# A Nanobody Against the TnpB Accessory Protein of an IS66 Family Insertion Sequence Element

The target is the accessory protein TnpB of an IS66 family insertion sequence element, or possibly one domain of it.

Target sequence: MEPWIMLFNSFSGLHVYLYRQPTDMRKSFEGLSGIVSSALDANPLSGDVFVFLNKRRDRIKLMLWDRDGFWIFYKRLEKGTFQLPAIDSSMDAVELSYDMLWLMIAGIDSNFIKRRPRYVLKNGTTC

Starting nanobody, numbered sequentially from its first residue: QVQLVESGGGLVQPGRSLRLSCAASGYDLSTGYVAWYRQAPGKQRELVASIYRGGRTKYADSVKGRFTISRDNGKNTVYLQMNSLKPEDTAVYYCNVGIGTYWGQGTQVTVSS

A model of the two together, with the target as the first chain:
């Protein structure tokens, strides 16, 4: 089982917010929490996933509060970059669906993906 | 599609109350960050109140003690109860989810004698 597949399955019920400004990857728990609270006016303790990319977009951090502490998941690409989604937002963040986060991490350009129909329960939101 | 519809705005006298509603389709308001923003003519849009997963709330200093944000998960609706309205509360009020990702069309609140 791929470790990042296990991680993303845990995220399926959470909101994912991508910070759109380049982030210095030397920032850790305090620095990233500061971005969430001051720049996004959001709650870093909400349990939701906050995503940060460096300027070159070859490094990504995912941060979330889990019960009694923060997790940071950090990946460096040895080749290539993460593709920012083409989503218009009036603020420094954009909410990603779980599927969009997965595609970005996997290196799949979402602009060339066509979703096929799937059954959806009345209260099932796939975003 | 995510759609947000604000309602409850209007013209009221100072000191009176209004309750704004934001109804959502295609987005579950009970699990997300939901905020009310307002924008007066010629001014930048400003945060008024927010409610987070778990029910924690935050308010702008200018509205603390007068405004209350709440949510009704059964109706997928978020409310802004605005008491003791002042002329400086005059603005278009917007519902926002996804930290700027989705916005409603806004509802006008005018506080004037």
């Amino acid at each position: 089982m791929e470790p990042w597949i296990m991680l993303f399955n845990s995220f399926s019920g959470l909101h994912v917010y991508l910070y759109r400004q380049p982030t210095d990857m030397r920032k850790s728990f305090e620095g990233l929490s500061g971005i969430v609270s001051s720049a996004l006016d959001a709650n870093p303790l909400s349990g939701d996933v906050f995503v940060f990319l460096n300027k070159r977009r070859d490094r990504i951090k995912l941060m979330l509060w889990d019960r009694d502490g923060f997790w940071i998941f950090y990946k460096r690409l040895e080749k290539g970059t993460f593709q920012l989604p083409a989503i218009d937002s009036s603020m420094d963040a954009v909410e990603l669906s779980y599927d969009m986060l997965w595609l970005m991490i996997a290196g799949i350009d979402s602009n060339f993906i066509k979703r096929r129909p799937r059954y959806v329960l009345k209260n099932g939101t796939t975003c | 599609q995510v759609q947000l519809v604000e309602s409850g705005g209007g013209l009221v006298q100072p000191g009176r109350s209004l309750r704004l509603s934001c109804a959502a389709s295609g987005y579950d308001l009970s699990t997300g960050y939901v905020a009310w923003y307002r924008q007066a003519p010629g001014k930048q849009r400003e945060l008024v109140a927010s409610i987070y997963r778990g029910g924690r709330t935050k308010y702008a200093d200018s509205v603390k003690g007068r405004f209350t944000i709440s949510r009704d998960n059964g109706k997928n609706t978020v409310y802004l109860q605005m008491n003791s309205l002042k002329p400086e509360d005059t603005a278009v009020y917007y519902c926002n989810v996804g930290i700027g990702t989705y916005w409603g069309q806004g509802t006008q609140v005018t506080v004037s004698s």

Every structure and every binding effect described here is a computed prediction, not a laboratory measurement.

## Step 1: Y33N

The first substitution, Y33N, replaces a tyrosine in CDR1 of the binder with asparagine. It is computed to be neutral: predicted affinity is about the same as that of the template, here the starting nanobody, which stays in place. In the template, Y33 makes only slight contact with the target's Y17 and D41. N33 does no more, grazing Y17, A42 and D48. Asparagine is smaller and lacks the aromatic ring, but a side chain that contributed little leaves little to lose, which probably explains the result.

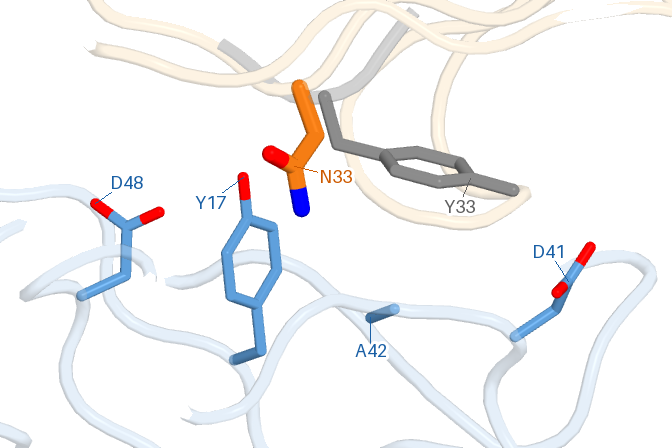
Y33N in CDR1, with the old side chain in gray, the new one in orange and the target's Y17, D41, A42 and D48 in blue. Here and below, any dashes link polar atoms that lie close in one sampled model; a bond that most other predictions lack is treated as absent in the text.

## Step 2: Y27N and R56H

This step pairs Y27N in CDR1 with R56H in CDR2. Together they are computed to be strongly unfavorable, and the template is kept. Y27 starts out as a busy residue, lying against the target's H15 and E95 and hydrogen bonding to both. R56 only brushes N43. With both substitutions in place, the model no longer settles on a reliable way of binding, so there are no new contacts to interpret. The loss of the large aromatic ring at 27 may matter, since asparagine cannot cover the same surface, but the pair was changed together and the blame cannot be divided.

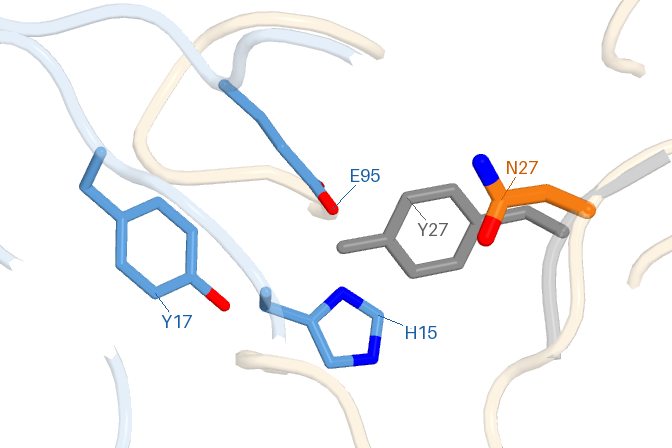
Y27N in CDR1, shown with the target's H15, Y17 and E95.

## Step 3: Y52N and G98D

Y52N falls in CDR2 and G98D in CDR3. Predicted affinity is far lower with this pair, so neither substitution is carried forward. In the template, Y52 rests against A42 and N43 in a target loop, while G98 lightly touches Y17, V94 and E95. The variant has no dependable predicted pose. One plausible contributor is charge: D98 would bring a negative side chain close to the target's own acidic E95. Asparagine at 52 also gives up an aromatic surface, and nothing here separates the two effects.

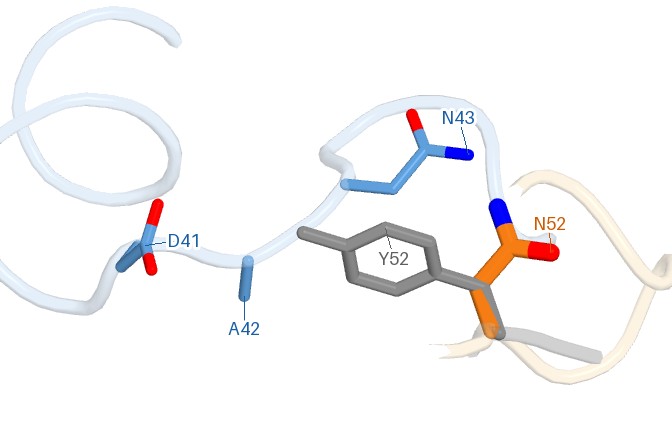
Y52N in CDR2, with the variant laid onto the earlier design's pose beside the target's D41, A42 and N43.

## Step 4: G32M and R53L

G32M changes CDR1 and R53L changes CDR2. The combination is computed to be strongly unfavorable, and the template again stands. G32 has no side chain to offer, but its backbone hydrogen bonds to the target's H15. R53 does more visible work, with its side chain hydrogen bonding to the backbone of G13 and forming a salt bridge with D48. The predicted complex becomes unreliable once both are replaced. Leucine is uncharged and cannot form a salt bridge, a likely part of the cost, though the bulk of methionine at 32 may be just as much to blame.

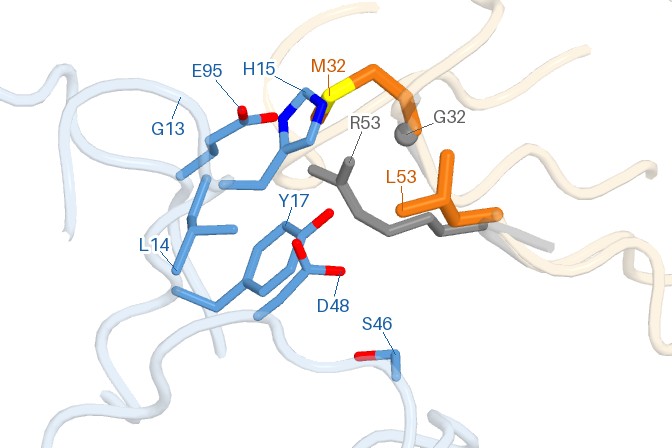
R53L and G32M, with the variant laid onto the earlier design's pose near the target's G13, L14, H15, Y17, S46, D48 and E95.

## Step 5: Y52D and R56Y

Both substitutions, Y52D and R56Y, lie in CDR2. Predicted affinity is higher, and the pair is carried forward into a new template. Y52 had rested against A42 and N43; D52 instead hydrogen bonds to N43 and lies against S46. At 56, the arginine had only brushed N43, whereas Y56 sits firmly against it. Elsewhere, the backbone of Y33 gains a hydrogen bond to the target's Y17. A small polar group facing N43 and S46, themselves polar, is a reasonable match, and the tyrosine adds contact surface. Which of the two matters more is not resolved here.

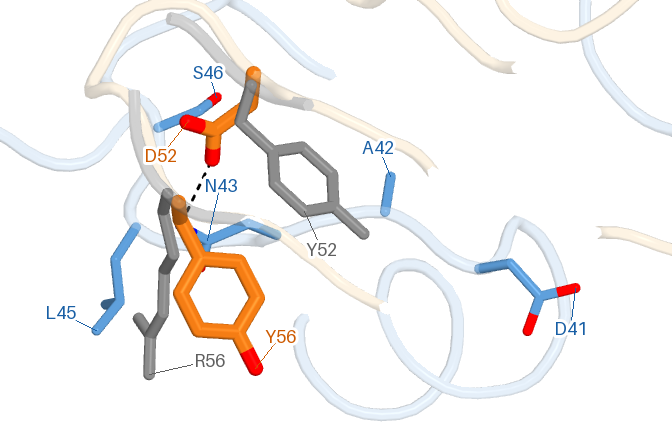
Y52D and R56Y in CDR2, shown with the target's D41, A42, N43, L45 and S46.

## Step 6: G100P

G100P is a single substitution in CDR3. It is computed to be strongly unfavorable, so the template from step 5 remains. G100 works entirely through its backbone, which hydrogen bonds to S89 and S90 in a target loop. With proline there, no trustworthy pose emerges. Proline is rigid and cannot make all the backbone hydrogen bonds that glycine can, which probably accounts for the damage. Because nothing else was changed, the predicted loss belongs to this substitution alone.

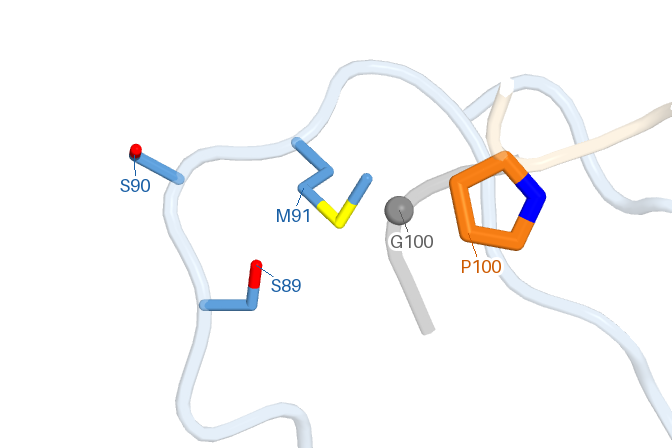
G100P in CDR3, shown with the target's S89, S90 and M91.

## Step 7: T31K and R53E

T31K alters CDR1 and R53E alters CDR2. Predicted affinity is far lower, and the template is unchanged. T31 hydrogen bonds to H15 through both its backbone and its side chain. R53 hydrogen bonds to the backbone of G13 and both lies against D48 and forms a salt bridge with it. The variant yields no settled arrangement. Glutamate at 53 reverses the charge, so an attraction to D48 would become a repulsion. That is the likeliest single reason, although the longer, charged lysine at 31 could also contribute.

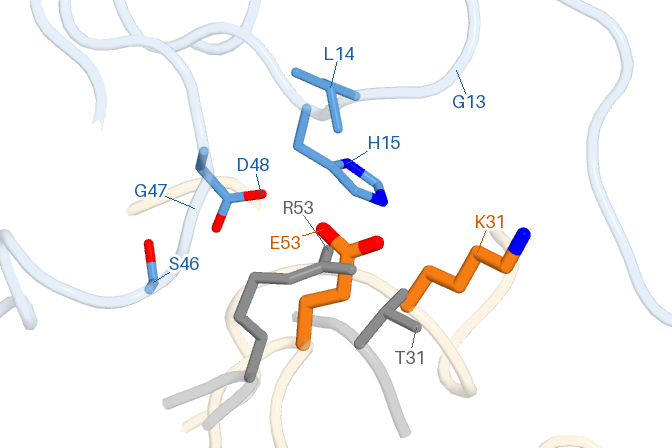
R53E and T31K, shown with the target's G13, L14, H15, S46, G47 and D48.

## Step 8: G32Y and D52N

G32Y returns to CDR1, and D52N revisits the aspartate introduced in CDR2. Together they are computed to be strongly unfavorable; the template keeps G32 and D52. Before the change, the backbone of G32 hydrogen bonds to H15, while D52 hydrogen bonds to N43 and lies against S46. Afterward the model offers no firm placement. Asparagine is close to aspartate in size and still polar, so the bulky tyrosine at 32 is a natural suspect, but the pair does not prove it.

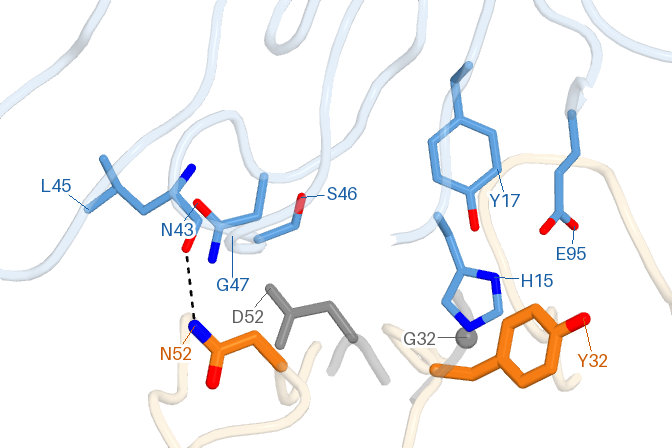
D52N and G32Y, shown with the target's H15, Y17, N43, L45, S46, G47 and E95.

## Step 9: Y33F and Y56T

Here Y33F in CDR1 is joined by Y56T in CDR2. The pair makes no real difference to predicted affinity, and the template is retained. Y33 hydrogen bonds to Y17 through its backbone, hydrogen bonds to the backbone of D41 through its side chain, and rests against A42. F33 keeps the first and last of these but, lacking a hydroxyl, loses the bond to D41. T56 is smaller than tyrosine and merely grazes N43. Neither lost contact appears to carry much predicted weight, unless the two effects offset each other.

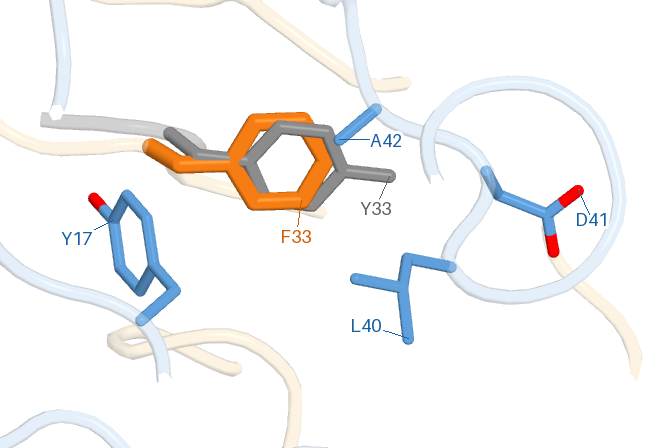
Y33F in CDR1, shown with the target's Y17, L40, D41 and A42.

## Step 10: Y27D and G98F

Y27D is in CDR1 and G98F in CDR3. Predicted affinity is lower, and the template stays. Y27 had lain against H15 and E95 and hydrogen bonded to E95; D27 does little beyond grazing T125. An acidic side chain is a poor partner for the acidic E95, which likely contributes. F98, by contrast, gains contact with H15, Y17 and E95, where G98 had only slight touches. Other changes are mixed: I99 reaches A42, and Y33 and Y37 engage D41, but the backbone bonds from Y33 to Y17 and from G100 to S90 disappear. More contact at 98 does not rescue the pair.

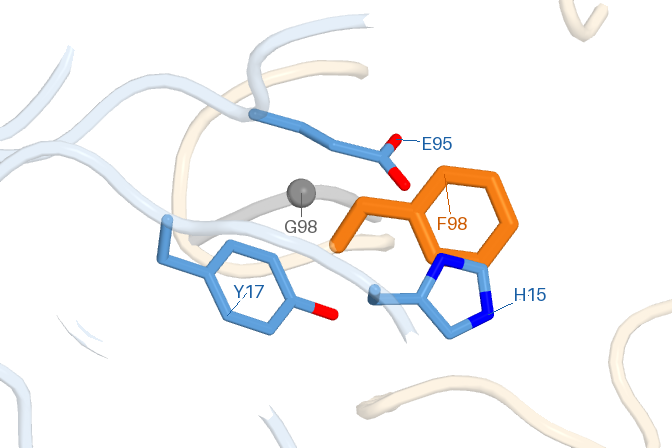
G98F in CDR3, shown with the target's H15, Y17 and E95.

## Step 11: G98W and T101H

Both G98W and T101H fall in CDR3. They are computed to be strongly unfavorable together, and the template is kept. G98 only skims Y17, V94 and E95, whereas T101 lies against E95 and its side chain hydrogen bonds to that residue's backbone. The predicted pose is lost with the new pair. Tryptophan is the largest side chain and replaces the smallest, so crowding is a fair inference; the loss of threonine at 101 is a second possibility that this step cannot exclude.

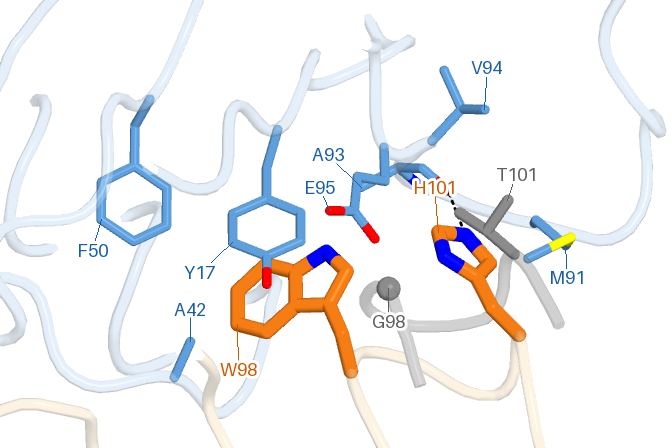
G98W and T101H in CDR3, shown with the target's Y17, A42, F50, M91, A93, V94 and E95.

## Step 12: G26R

G26R is a lone substitution in CDR1. It is computed to be neutral, and the template does not change. G26 has no steady contact with the target, and R26 adds only a light touch on G124. A long, charged side chain is tolerated here, but it finds no charged partner, which fits the absence of any predicted gain.

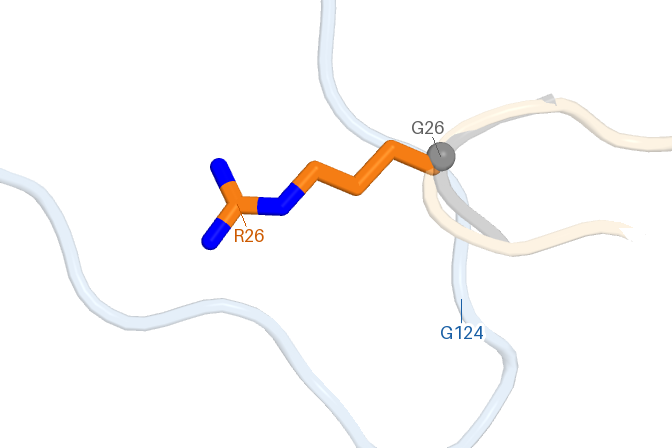
G26R in CDR1, with the old binder laid onto the new pose near the target's G124.

## Step 13: Y27F

Y27F tests the same CDR1 position by itself. It is computed to be unfavorable, and Y27 is retained. Both side chains lie against H15 and E95, but only tyrosine hydrogen bonds to E95. Phenylalanine keeps the ring and drops the hydroxyl, so this comparison is unusually clean: the missing hydrogen bond is the probable source of the predicted loss.

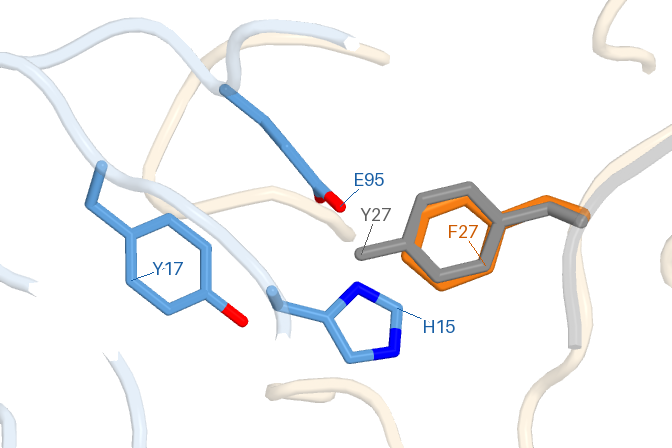
Y27F in CDR1, shown with the target's H15, Y17 and E95.

## Step 14: Y56E and G100R

Y56E changes CDR2 and G100R changes CDR3. Predicted affinity is essentially unchanged, so the template remains. E56 only skims N43, which Y56 had rested against. At 100, the backbone bonds to S89 and S90 give way to side-chain contacts: R100 hydrogen bonds to the backbone of A39 and L40, lies against L40, and forms salt bridges with D41 and D92. In exchange, Y37 and W103 lose contact with M91, and W103 loses its hydrogen bond to S90. The new charge pairing seems to be offset by these losses.

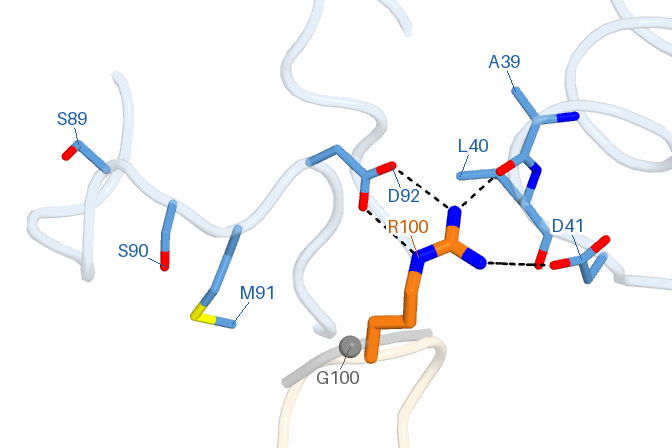
G100R in CDR3, shown with the target's A39, L40, D41, S89, S90, M91 and D92.

## Step 15: Y33R

Y33R, in CDR1, is made alone. It is computed to be favorable and is carried forward in a new template. R33 preserves the side-chain hydrogen bond to the backbone of D41 and the contact with A42, while the backbone bond to Y17 is lost. The listed contacts therefore do not show an obvious gain. A positive charge near the acidic D41 may help, even without a distinct salt bridge in the model.

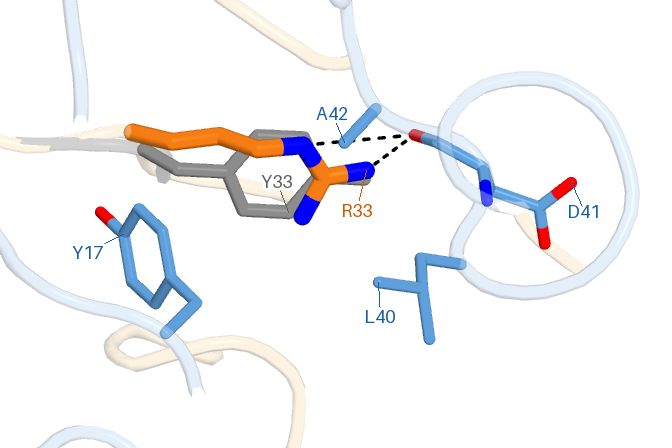
Y33R in CDR1, shown with the target's Y17, L40, D41 and A42.

## Step 16: G32S and R53Q

G32S in CDR1 is combined with R53Q in CDR2. Predicted affinity is higher, and both substitutions enter the template. The backbone bond from G32 to H15 is replaced by contact between S32 and H15. R53 gives up its salt bridge with D48 and its bond to the backbone of S46, but Q53 still hydrogen bonds to D48. Y27 loses its contacts with H15 and E95, while K58 gains a bond to the backbone of S37 and I99 reaches A42 and F50. Serine is small enough to replace glycine without much crowding, a likely reason it is accepted; the pair's gain cannot be assigned to either substitution.

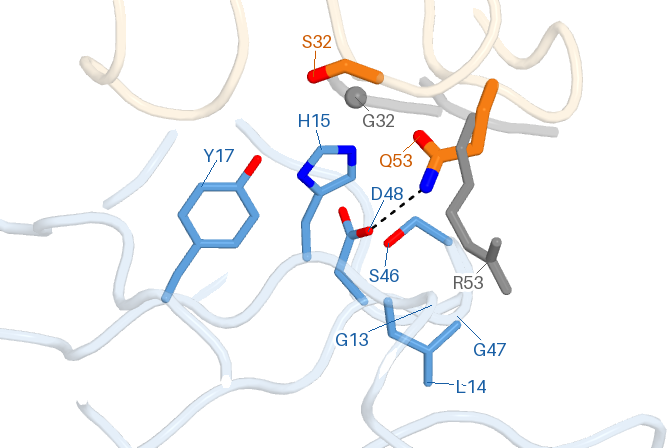
R53Q and G32S, shown with the target's G13, L14, H15, Y17, S46, G47 and D48.

## The final design

The best design overall is the template left by step 16, carrying G32S, Y33R, Y52D, R53Q and R56Y. Its predicted affinity is far higher than that of the starting nanobody, and its modelled interface is confident.

Final sequence: QVQLVESGGGLVQPGRSLRLSCAASGYDLSTSRVAWYRQAPGKQRELVASIDQGGYTKYADSVKGRFTISRDNGKNTVYLQMNSLKPEDTAVYYCNVGIGTYWGQGTQVTVSS

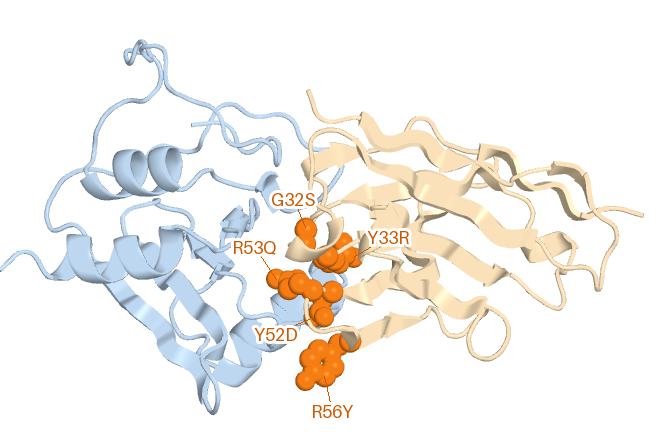
The whole final complex, with the target in pale blue, the binder in pale orange and the side chains that differ from the start as orange spheres.

## What this target wants from a binder

The predictions favor an oily center surrounded by polar contacts. At the center, I99 in CDR3 lies against the target's Y17, L40, A42, F50 and M91, a greasy patch suited to a greasy side chain. W103 and Y37 extend the contact to M91. None of these three was varied, so their importance is inferred from contacts alone.

Around that center, position 33 favors arginine near D41; asparagine and phenylalanine bring no predicted gain. Position 53 favors a side chain that can hydrogen bond to D48: glutamine appears in the improved pair, while leucine and glutamate appear only in failed ones. Position 52 does well with aspartate beside N43, and asparagine fares badly there, though always with a partner substitution. Position 32 seems to want something small, since serine is accepted but methionine and tyrosine are not, again in pairs. Position 56 is forgiving.

Tyrosine is the favored choice at 27, where removing its hydroxyl alone lowers predicted affinity, even though its contacts fade in the final model. T31 and T101 are best kept for their bonds to H15 and E95, with the caution that each was replaced only alongside another residue. Proline at 100 is the clearest thing to avoid. Larger side chains at 98 never helped, and added negative charge near D48 or E95 is a predicted risk.